The target is an Lrp/AsnC family transcriptional regulator from the Stenosarchaea group, and the sequence shown may be one domain of it.

Target: MTVAYVLCVVSSGTEKETLDKLSQYDGVTDSFIVYGEYDIVLKIEVDSTDELRKFMTDVVRNIPAIERTTTLITI

Starting nanobody, the first parent, numbered sequentially from its first residue: EVQLVESGGGLVQAGGSLGLSCSASGLTFSSYSMGWYRQAPGKQREFVARINRNGNTIYADTVKGRFTISRDNAKNTVYLQMNSLKPEDTAVYYCSSIKGFGPIYWGQGTLVTVSS

Folding the sequences together gives this model.
């Protein structure tokens, strides 16, 4: 079990659409639109760090509205 | 072959309630995240609610407090209880399923019409 928080900066006006798209994925256990340096915070629970990497490459990077991410993996 | 079959759609007056169900076959149901989307005429399909394999739920802001998603793994069924319905909730409601980062499976949809 890997628990991580993925912080996303998205294109202006795409926050709801992007949040809705990300919320469908099984590993996403919480999702929020936030104010500040970042626009979206995701809580991710997956089986391994390899699964987290696949989420980032296969899902997040294929969403054009997501401009930048920062990933915080818990220990 | 994965099959998702929605039922429970119909006509209901504003302020009323309606329960939808979705029966799944061709998958190990307990391993899947199950969800509901809806599509109003002339609009894109939008997220409504999702319940993952551990029972964790996420709701669209527009339905929080009014809709409740639940699942019964023994019956391979996911439910959507819709309360305090508004004309804006009128749409075709689609059941969805996903495991990990694999493909999303979709049902054929069930029409919900909320009259004012």
């Amino acid at each position: 079990m890997t628990v991580a928080y993925v912080l996303c900066v998205v294109s202006s006006g795409t926050e709801k659409e992007t949040l809705d798209k990300l919320s469908q994925y099984d590993g996403v256990t919480d999702s929020f639109i936030v104010y500040g340096e970042y626009d979206i915070v995701l809580k991710i629970e997956v089986d391994s760090t390899d699964e987290l990497r696949k989420f980032m490459t296969d899902v997040v990077r294929n969403i054009p509205a997501i401009e930048r991410t920062t990933t915080l993996i818990t220990i | 072959e994965v099959q998702l079959v929605e039922s429970g759609g119909g006509l209901v007056q504003a302020g009323g309630s309606l329960g939808l169900s979705c029966s799944a076959s061709g998958l190990t149901f307990s391993s899947y995240s199950m969800g509901w989307y809806r599509q109003a005429p002339g609009k894109q399909r939008e997220f409504v609610a999702r319940i993952n394999r551990n029972g964790n739920t996420i709701y669209a802001d527009t339905v929080k407090g009014r809709f409740t998603i639940s699942r019964d793994n023994a019956k391979n069924t996911v439910y959507l209880q819709m309360n305090s319905l508004k004309p804006e909730d009128t749409a075709v409601y689609y059941c969805s399923s996903i495991k990990g980062f694999g493909p999303i499976y979709w049902g054929q949809g069930t029409l919900v019409t909320v009259s004012s």

Structures and effects alike are computed, each effect resting on how a prediction model scores the interface, and no experiment has tested any of them.

## Trial 1: N52Y

The substitution N52Y, in CDR2, is predicted to weaken binding relative to the parent, so N52 stays. In the parent, N52 makes only slight contact with the target's D26, in a loop, and T29, on the neighbouring strand. The model gives no dependable placement for Y52, so its new contacts cannot be read. Tyrosine is much larger than asparagine, and its bulk may be hard to fit here.

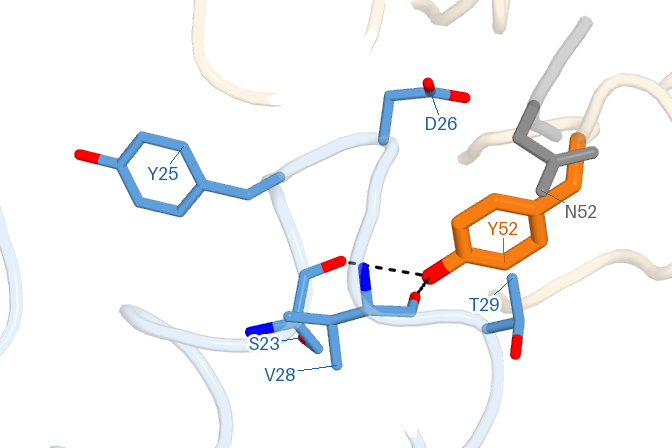
N52Y with target residues S23, Y25, D26, V28 and T29; the old side chain is gray, the new one orange and the target's residues blue. The close-ups each come from a single predicted structure, whose polar contacts are dashed; the discussion ignores those that don't recur across predictions.

## Trial 2: R50H

R50H, also in CDR2, is predicted to impair binding, and the parent is unchanged. The side chain of R50 hydrogen-bonds to the target backbone at S23, Y25 and V28, linking the end of a helix to the loop that follows. Where H50 settles is uncertain in the model. Histidine is shorter than arginine, so it probably cannot hold all three of these contacts.

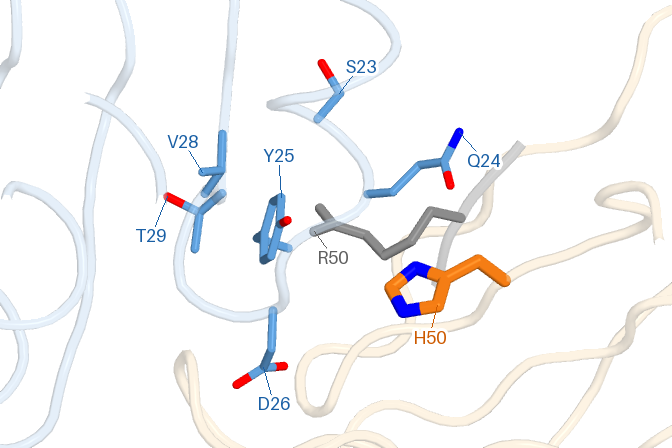
R50H with target residues S23, Q24, Y25, D26, V28 and T29.

## Trial 3: G100N

In CDR3, G100N is predicted to destabilize the complex compared with the parent, which therefore keeps its glycine. G100 lies close to the target's Y25 and D26 but has little contact with either. N100 has no reliable position in the model, and the contacts do not explain the loss.

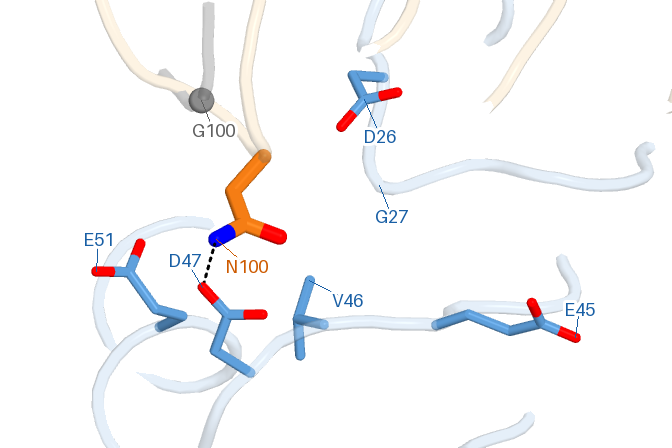
G100N with target residues D26, G27, E45, V46, D47 and E51.

## Trial 4: R53Y

The CDR2 variant R53Y is predicted to bind more weakly than the parent, and R53 is retained. R53 forms a salt bridge with the target's D26. The pose of Y53 is unclear, but tyrosine carries no positive charge and cannot replace that salt bridge, which is the likely reason for the loss.

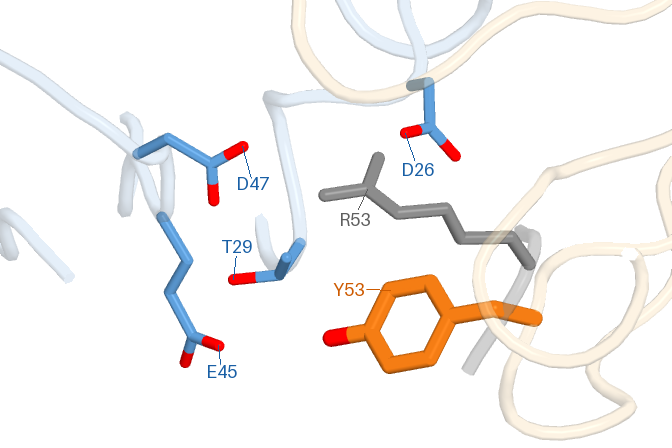
R53Y with target residues D26, T29, E45 and D47.

## Trial 5: R50H/N52H/I104F

This variant combines two CDR2 substitutions, R50H and N52H, with I104F in CDR3. Together they are predicted to strengthen binding by a large margin, and all three pass into the new parent.

H50 keeps only the hydrogen bond to the backbone of S23, but it now packs against Q24. H52 does much more than N52 did: its side chain hydrogen-bonds to the backbone of D26 and V28 and lies against D26 and T29. At position 104, contact moves from Q24, touched by the old isoleucine, to Y25, touched by the new phenylalanine. Nearby, S33 gains a hydrogen bond to D26, R53 one to the backbone of E45, and N54 one to the backbone of T29, while N56 loses its contacts with T29.

R50H alone is predicted to weaken the starting design, so its place in this gain depends on its companions. Neither N52H nor I104F is isolated, and the credit cannot be divided.

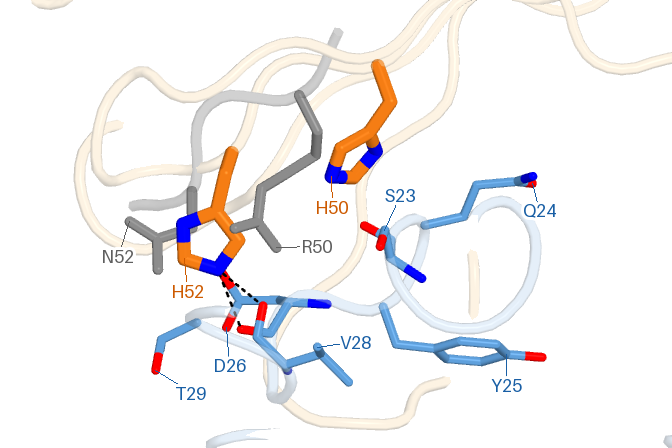
R50H and N52H with target residues S23, Q24, Y25, D26, V28 and T29.

## Trial 6: H52K/R53Y/I58H

Three CDR2 substitutions, H52K, R53Y and I58H, are made together, and the variant is predicted to bind far more weakly than the parent. None is kept. In the parent, H52 holds the backbone of D26 and V28, R53 pairs with D26 and reaches the backbone of E45, and I58 packs on S23. The model places none of the three replacements with confidence. Losing the positive charge of R53 beside D26 probably contributes, in line with R53Y alone, but the shares of H52K and I58H remain unknown.

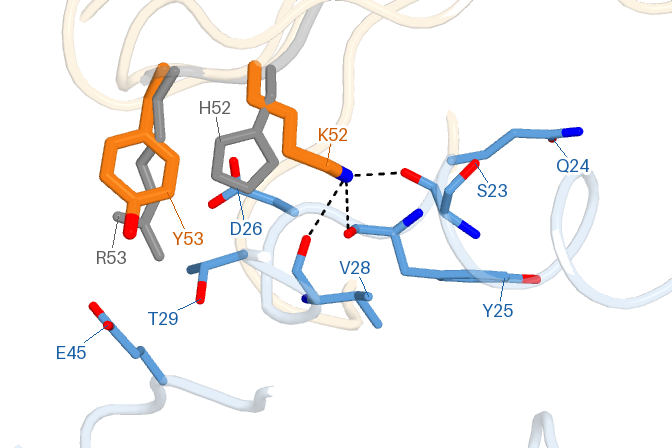
H52K and R53Y with target residues S23, Q24, Y25, D26, V28, T29 and E45.

## Trial 7: G100N

G100N is tried again, now beside H50, H52 and F104. In this setting it is predicted to improve binding, and N100 joins the parent. The backbone at position 100 already hydrogen-bonds to D26 and G27, and it continues to do so. The new side chain adds hydrogen bonds to D47, both to its side chain and to its backbone, and packs against V46, D47 and E51. The neighbouring F101 also comes into contact with E51.

Glycine has no side chain to offer, whereas asparagine is polar and can hydrogen-bond, which plausibly suits the acidic D47. The opposite prediction in the starting design shows that the benefit depends on the surrounding residues.

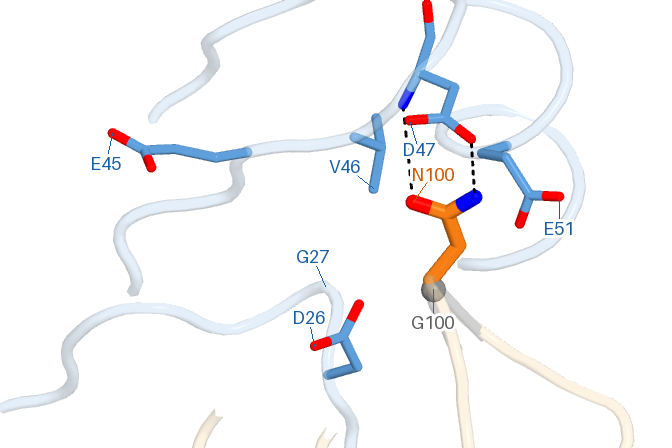
G100N with target residues D26, G27, E45, V46, D47 and E51.

## Trial 8: G102K

G102K, in CDR3, is predicted to destabilize the complex severely, and the parent keeps G102. This glycine's backbone hydrogen-bonds to the target's K54, on a helix. K102 cannot be placed reliably. The site may simply lack room for a long side chain where glycine has none.

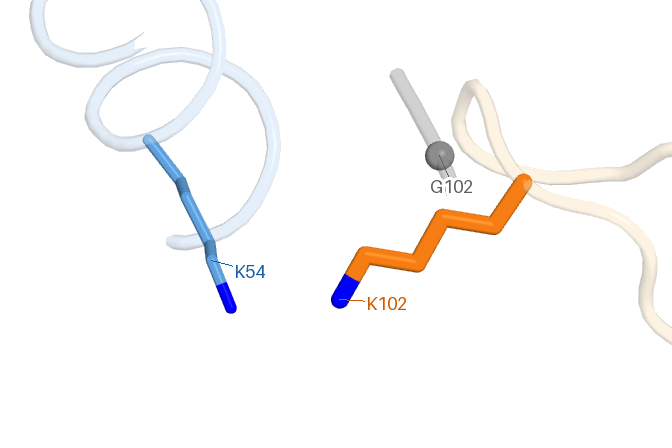
G102K with target residue K54.

## Trial 9: Y32F/N54F/N56K

One substitution in CDR1, Y32F, joins two in CDR2, N54F and N56K. The combination is predicted to impair binding, and the parent carries none of it forward. F32 stays at the edge of D26, much as Y32 does. N54 loses its hydrogen bond to the backbone of T29, leaving F54 with only light contact with T29 and E45. K56, by contrast, gains a salt bridge with D30, and F101 no longer touches E51. The new salt bridge evidently does not make up for the whole change. Phenylalanine's side chain cannot hydrogen-bond as asparagine's does, which may matter at position 54, but this variant does not separate the three effects.

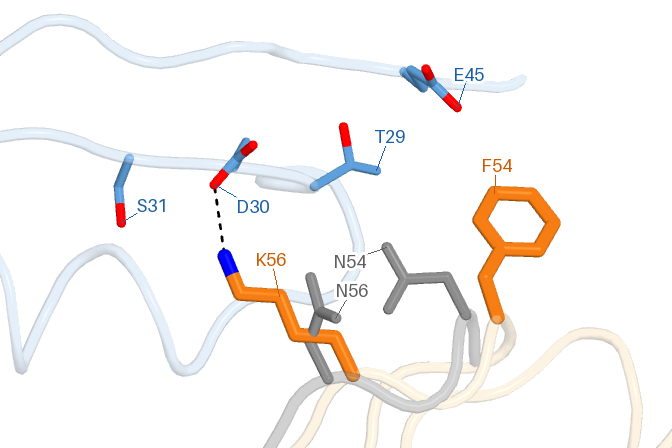
N56K and N54F with target residues T29, D30, S31 and E45.

## Trial 10: F101E

The CDR3 substitution F101E is predicted to weaken binding drastically, so F101 remains in the parent. F101 has the widest set of contacts in the interface. It packs against Y25, G27, V28, I44, V46, E51, K54, F55 and V59, and its backbone hydrogen-bonds to E51. E101 has no trustworthy pose. A negatively charged side chain is likely to be a poor substitute for an aromatic one among so many hydrophobic residues, with the acidic E51 also close by.

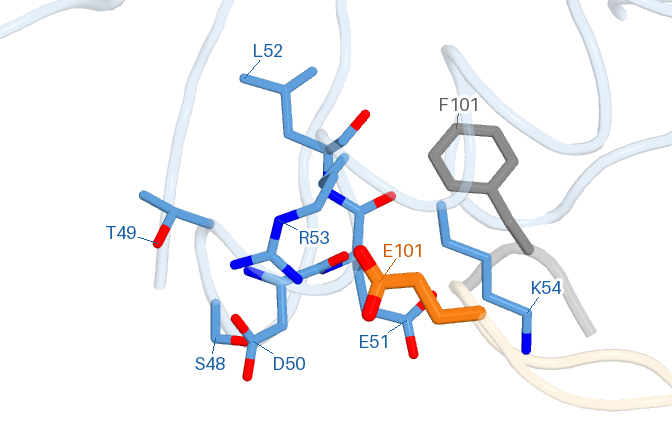
F101E, laid onto the earlier design's pose, with target residues S48, T49, D50, E51, L52, R53 and K54.

## Trial 11: N54S

N54S, in CDR2, is predicted to weaken binding, and N54 is kept. The hydrogen bond from N54 to the backbone of T29 disappears, and S54 finds no lasting contact with the target. Other contacts go too: R53 no longer packs on D26 or reaches the backbone of E45, and F101 separates from E51. Serine is polar but shorter than asparagine, so it probably falls short of T29. As a single substitution, this variant supports a role for N54 itself.

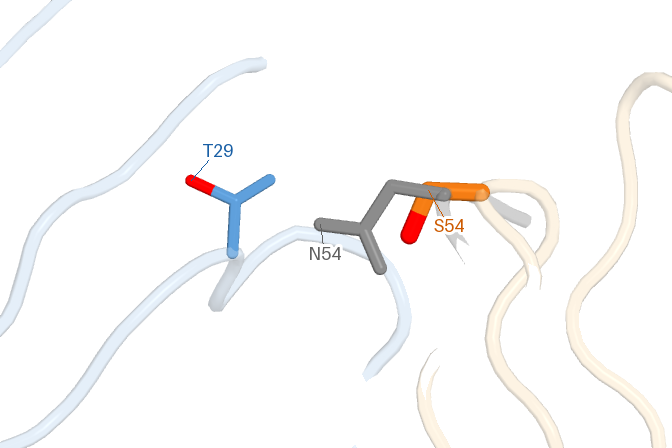
N54S with target residue T29.

## Trial 12: S33N/P103T/F104Y

S33N in CDR1 is combined with P103T and F104Y in CDR3. The variant is predicted to bind far less well than the parent, which stays as it is. In the parent, S33 hydrogen-bonds to D26 and packs on it, P103 sits near K54 with little contact, and F104 packs on Y25. All three new side chains lack a confident position. The loss cannot be assigned to any one of them, and the contacts offer no clear explanation.

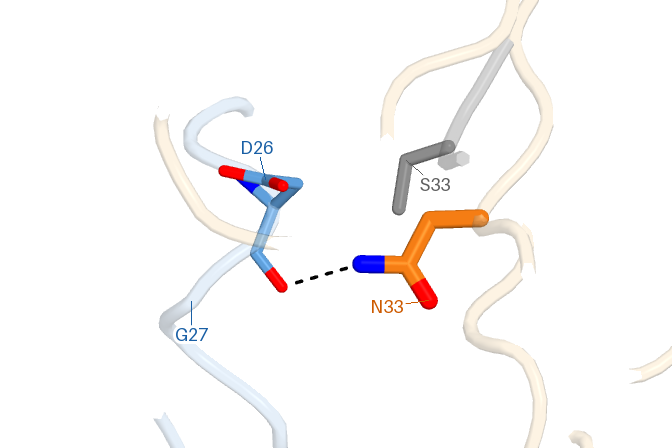
S33N with target residues D26 and G27.

## Trial 13: I58N

At the edge of CDR2, I58N is predicted to leave binding about the same, and the parent retains I58. The isoleucine packs on the target's S23, while N58 makes only faint contact with it. S23 is small and polar, so a hydrophobic partner may gain little there.

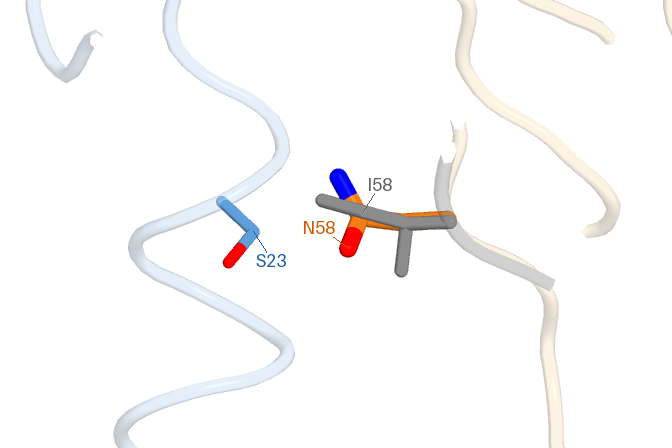
I58N with target residue S23.

## Trial 14: G102M

The second substitution at this CDR3 glycine, G102M, is predicted to impair binding severely, and G102 again remains. The parent's backbone hydrogen bond from G102 to K54 is the contact at stake, and M102 has no settled pose. Methionine is uncharged, yet it fares as badly as lysine does here, which points to side-chain size rather than charge.

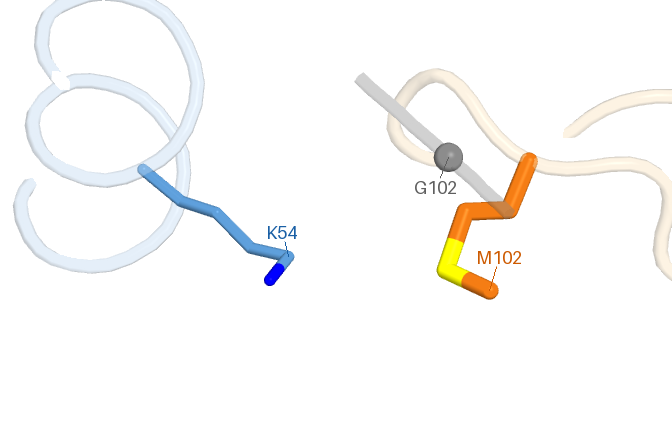
G102M with target residue K54.

## Trial 15: I98N

I98N, near the start of CDR3, is predicted to strengthen binding, and N98 enters the parent. Both side chains pack on Y25, but N98 also hydrogen-bonds to the backbone of D26. Around it, H52 gains a hydrogen bond to the side chain of D26, and R53 adds a salt bridge with D47. In exchange, R53 gives up its packing on D26 and its bond to the backbone of E45, and N100 loses a backbone hydrogen bond to D26. A polar side chain probably suits this spot because it can bond to the loop while still touching Y25.

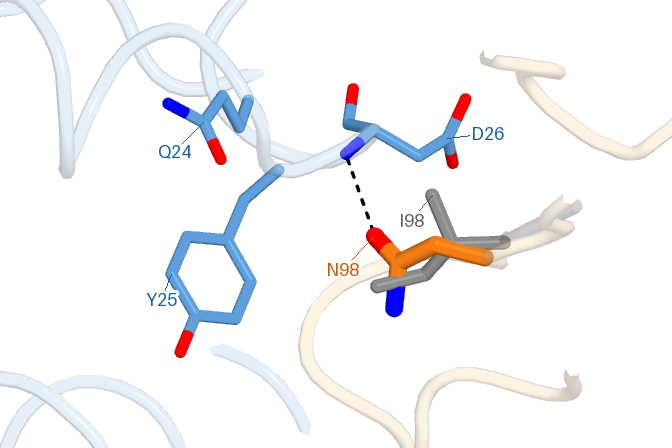
I98N with target residues Q24, Y25 and D26.

## Trial 16: K99F

K99F, in CDR3, is predicted to weaken binding, so the parent keeps K99. The lysine lies near D26 and D47 without close contact. F99 packs on D47, and N100 gains a hydrogen bond to D26 but loses its packing on D47. Despite the added contact, a positive charge near two acidic residues is probably worth more than an aromatic ring.

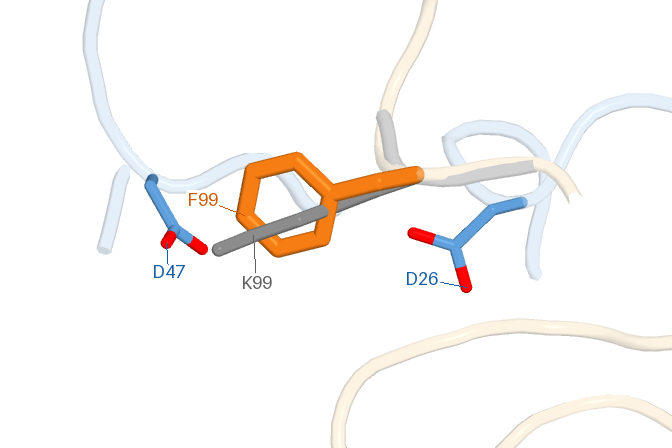
K99F with target residues D26 and D47.

## The final design

The overall best is the parent that emerges from I98N. It carries R50H, N52H, I98N, G100N and I104F, and it is predicted to bind far more strongly than the starting design.

Final nanobody: EVQLVESGGGLVQAGGSLGLSCSASGLTFSSYSMGWYRQAPGKQREFVAHIHRNGNTIYADTVKGRFTISRDNAKNTVYLQMNSLKPEDTAVYYCSSNKNFGPFYWGQGTLVTVSS

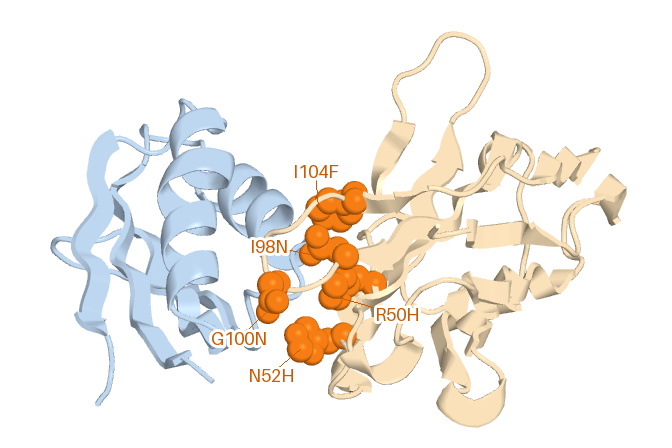
The whole final complex, with the target pale blue, the binder pale orange and the side chains that differ from the start shown as orange spheres.

## What this target wants from a binder

The predictions favor a binder that fills the target's hydrophobic pocket with an aromatic side chain and surrounds it with polar and positively charged groups. F101 is the center of this arrangement, set among Y25, V28, I44, V46, F55 and V59, and a negative charge there is strongly disfavored. Next to it, position 102 is best left as glycine, since both larger side chains tried are predicted to be very costly.

The acidic residues D26 and D47 call for positive charge and hydrogen bonding. R53 meets both in the final model, and replacing it with tyrosine is unfavorable alone and within a group. K99 is also better kept than exchanged for phenylalanine. N100 serves D47 well, but only once H50, H52 and F104 are present.

Along the loop from Y25 to T29, side chains that bond to the target's backbone are favored. N98 does this at D26, and N54 does it at T29 in the parent where it is tested, with serine a poor replacement. H52 reaches D26 as part of a successful group, so its own share is unproven, as is that of F104 against Y25. H50 likewise belongs in that company, because the same substitution alone weakens the starting design. S33 contacts D26, but its replacement is tested only alongside others.

Position 58 is more forgiving, since asparagine does about as well as isoleucine beside S23. The broader lesson is that a new contact is no guarantee of a gain: K56 and F99 both acquire one in variants predicted to bind less well.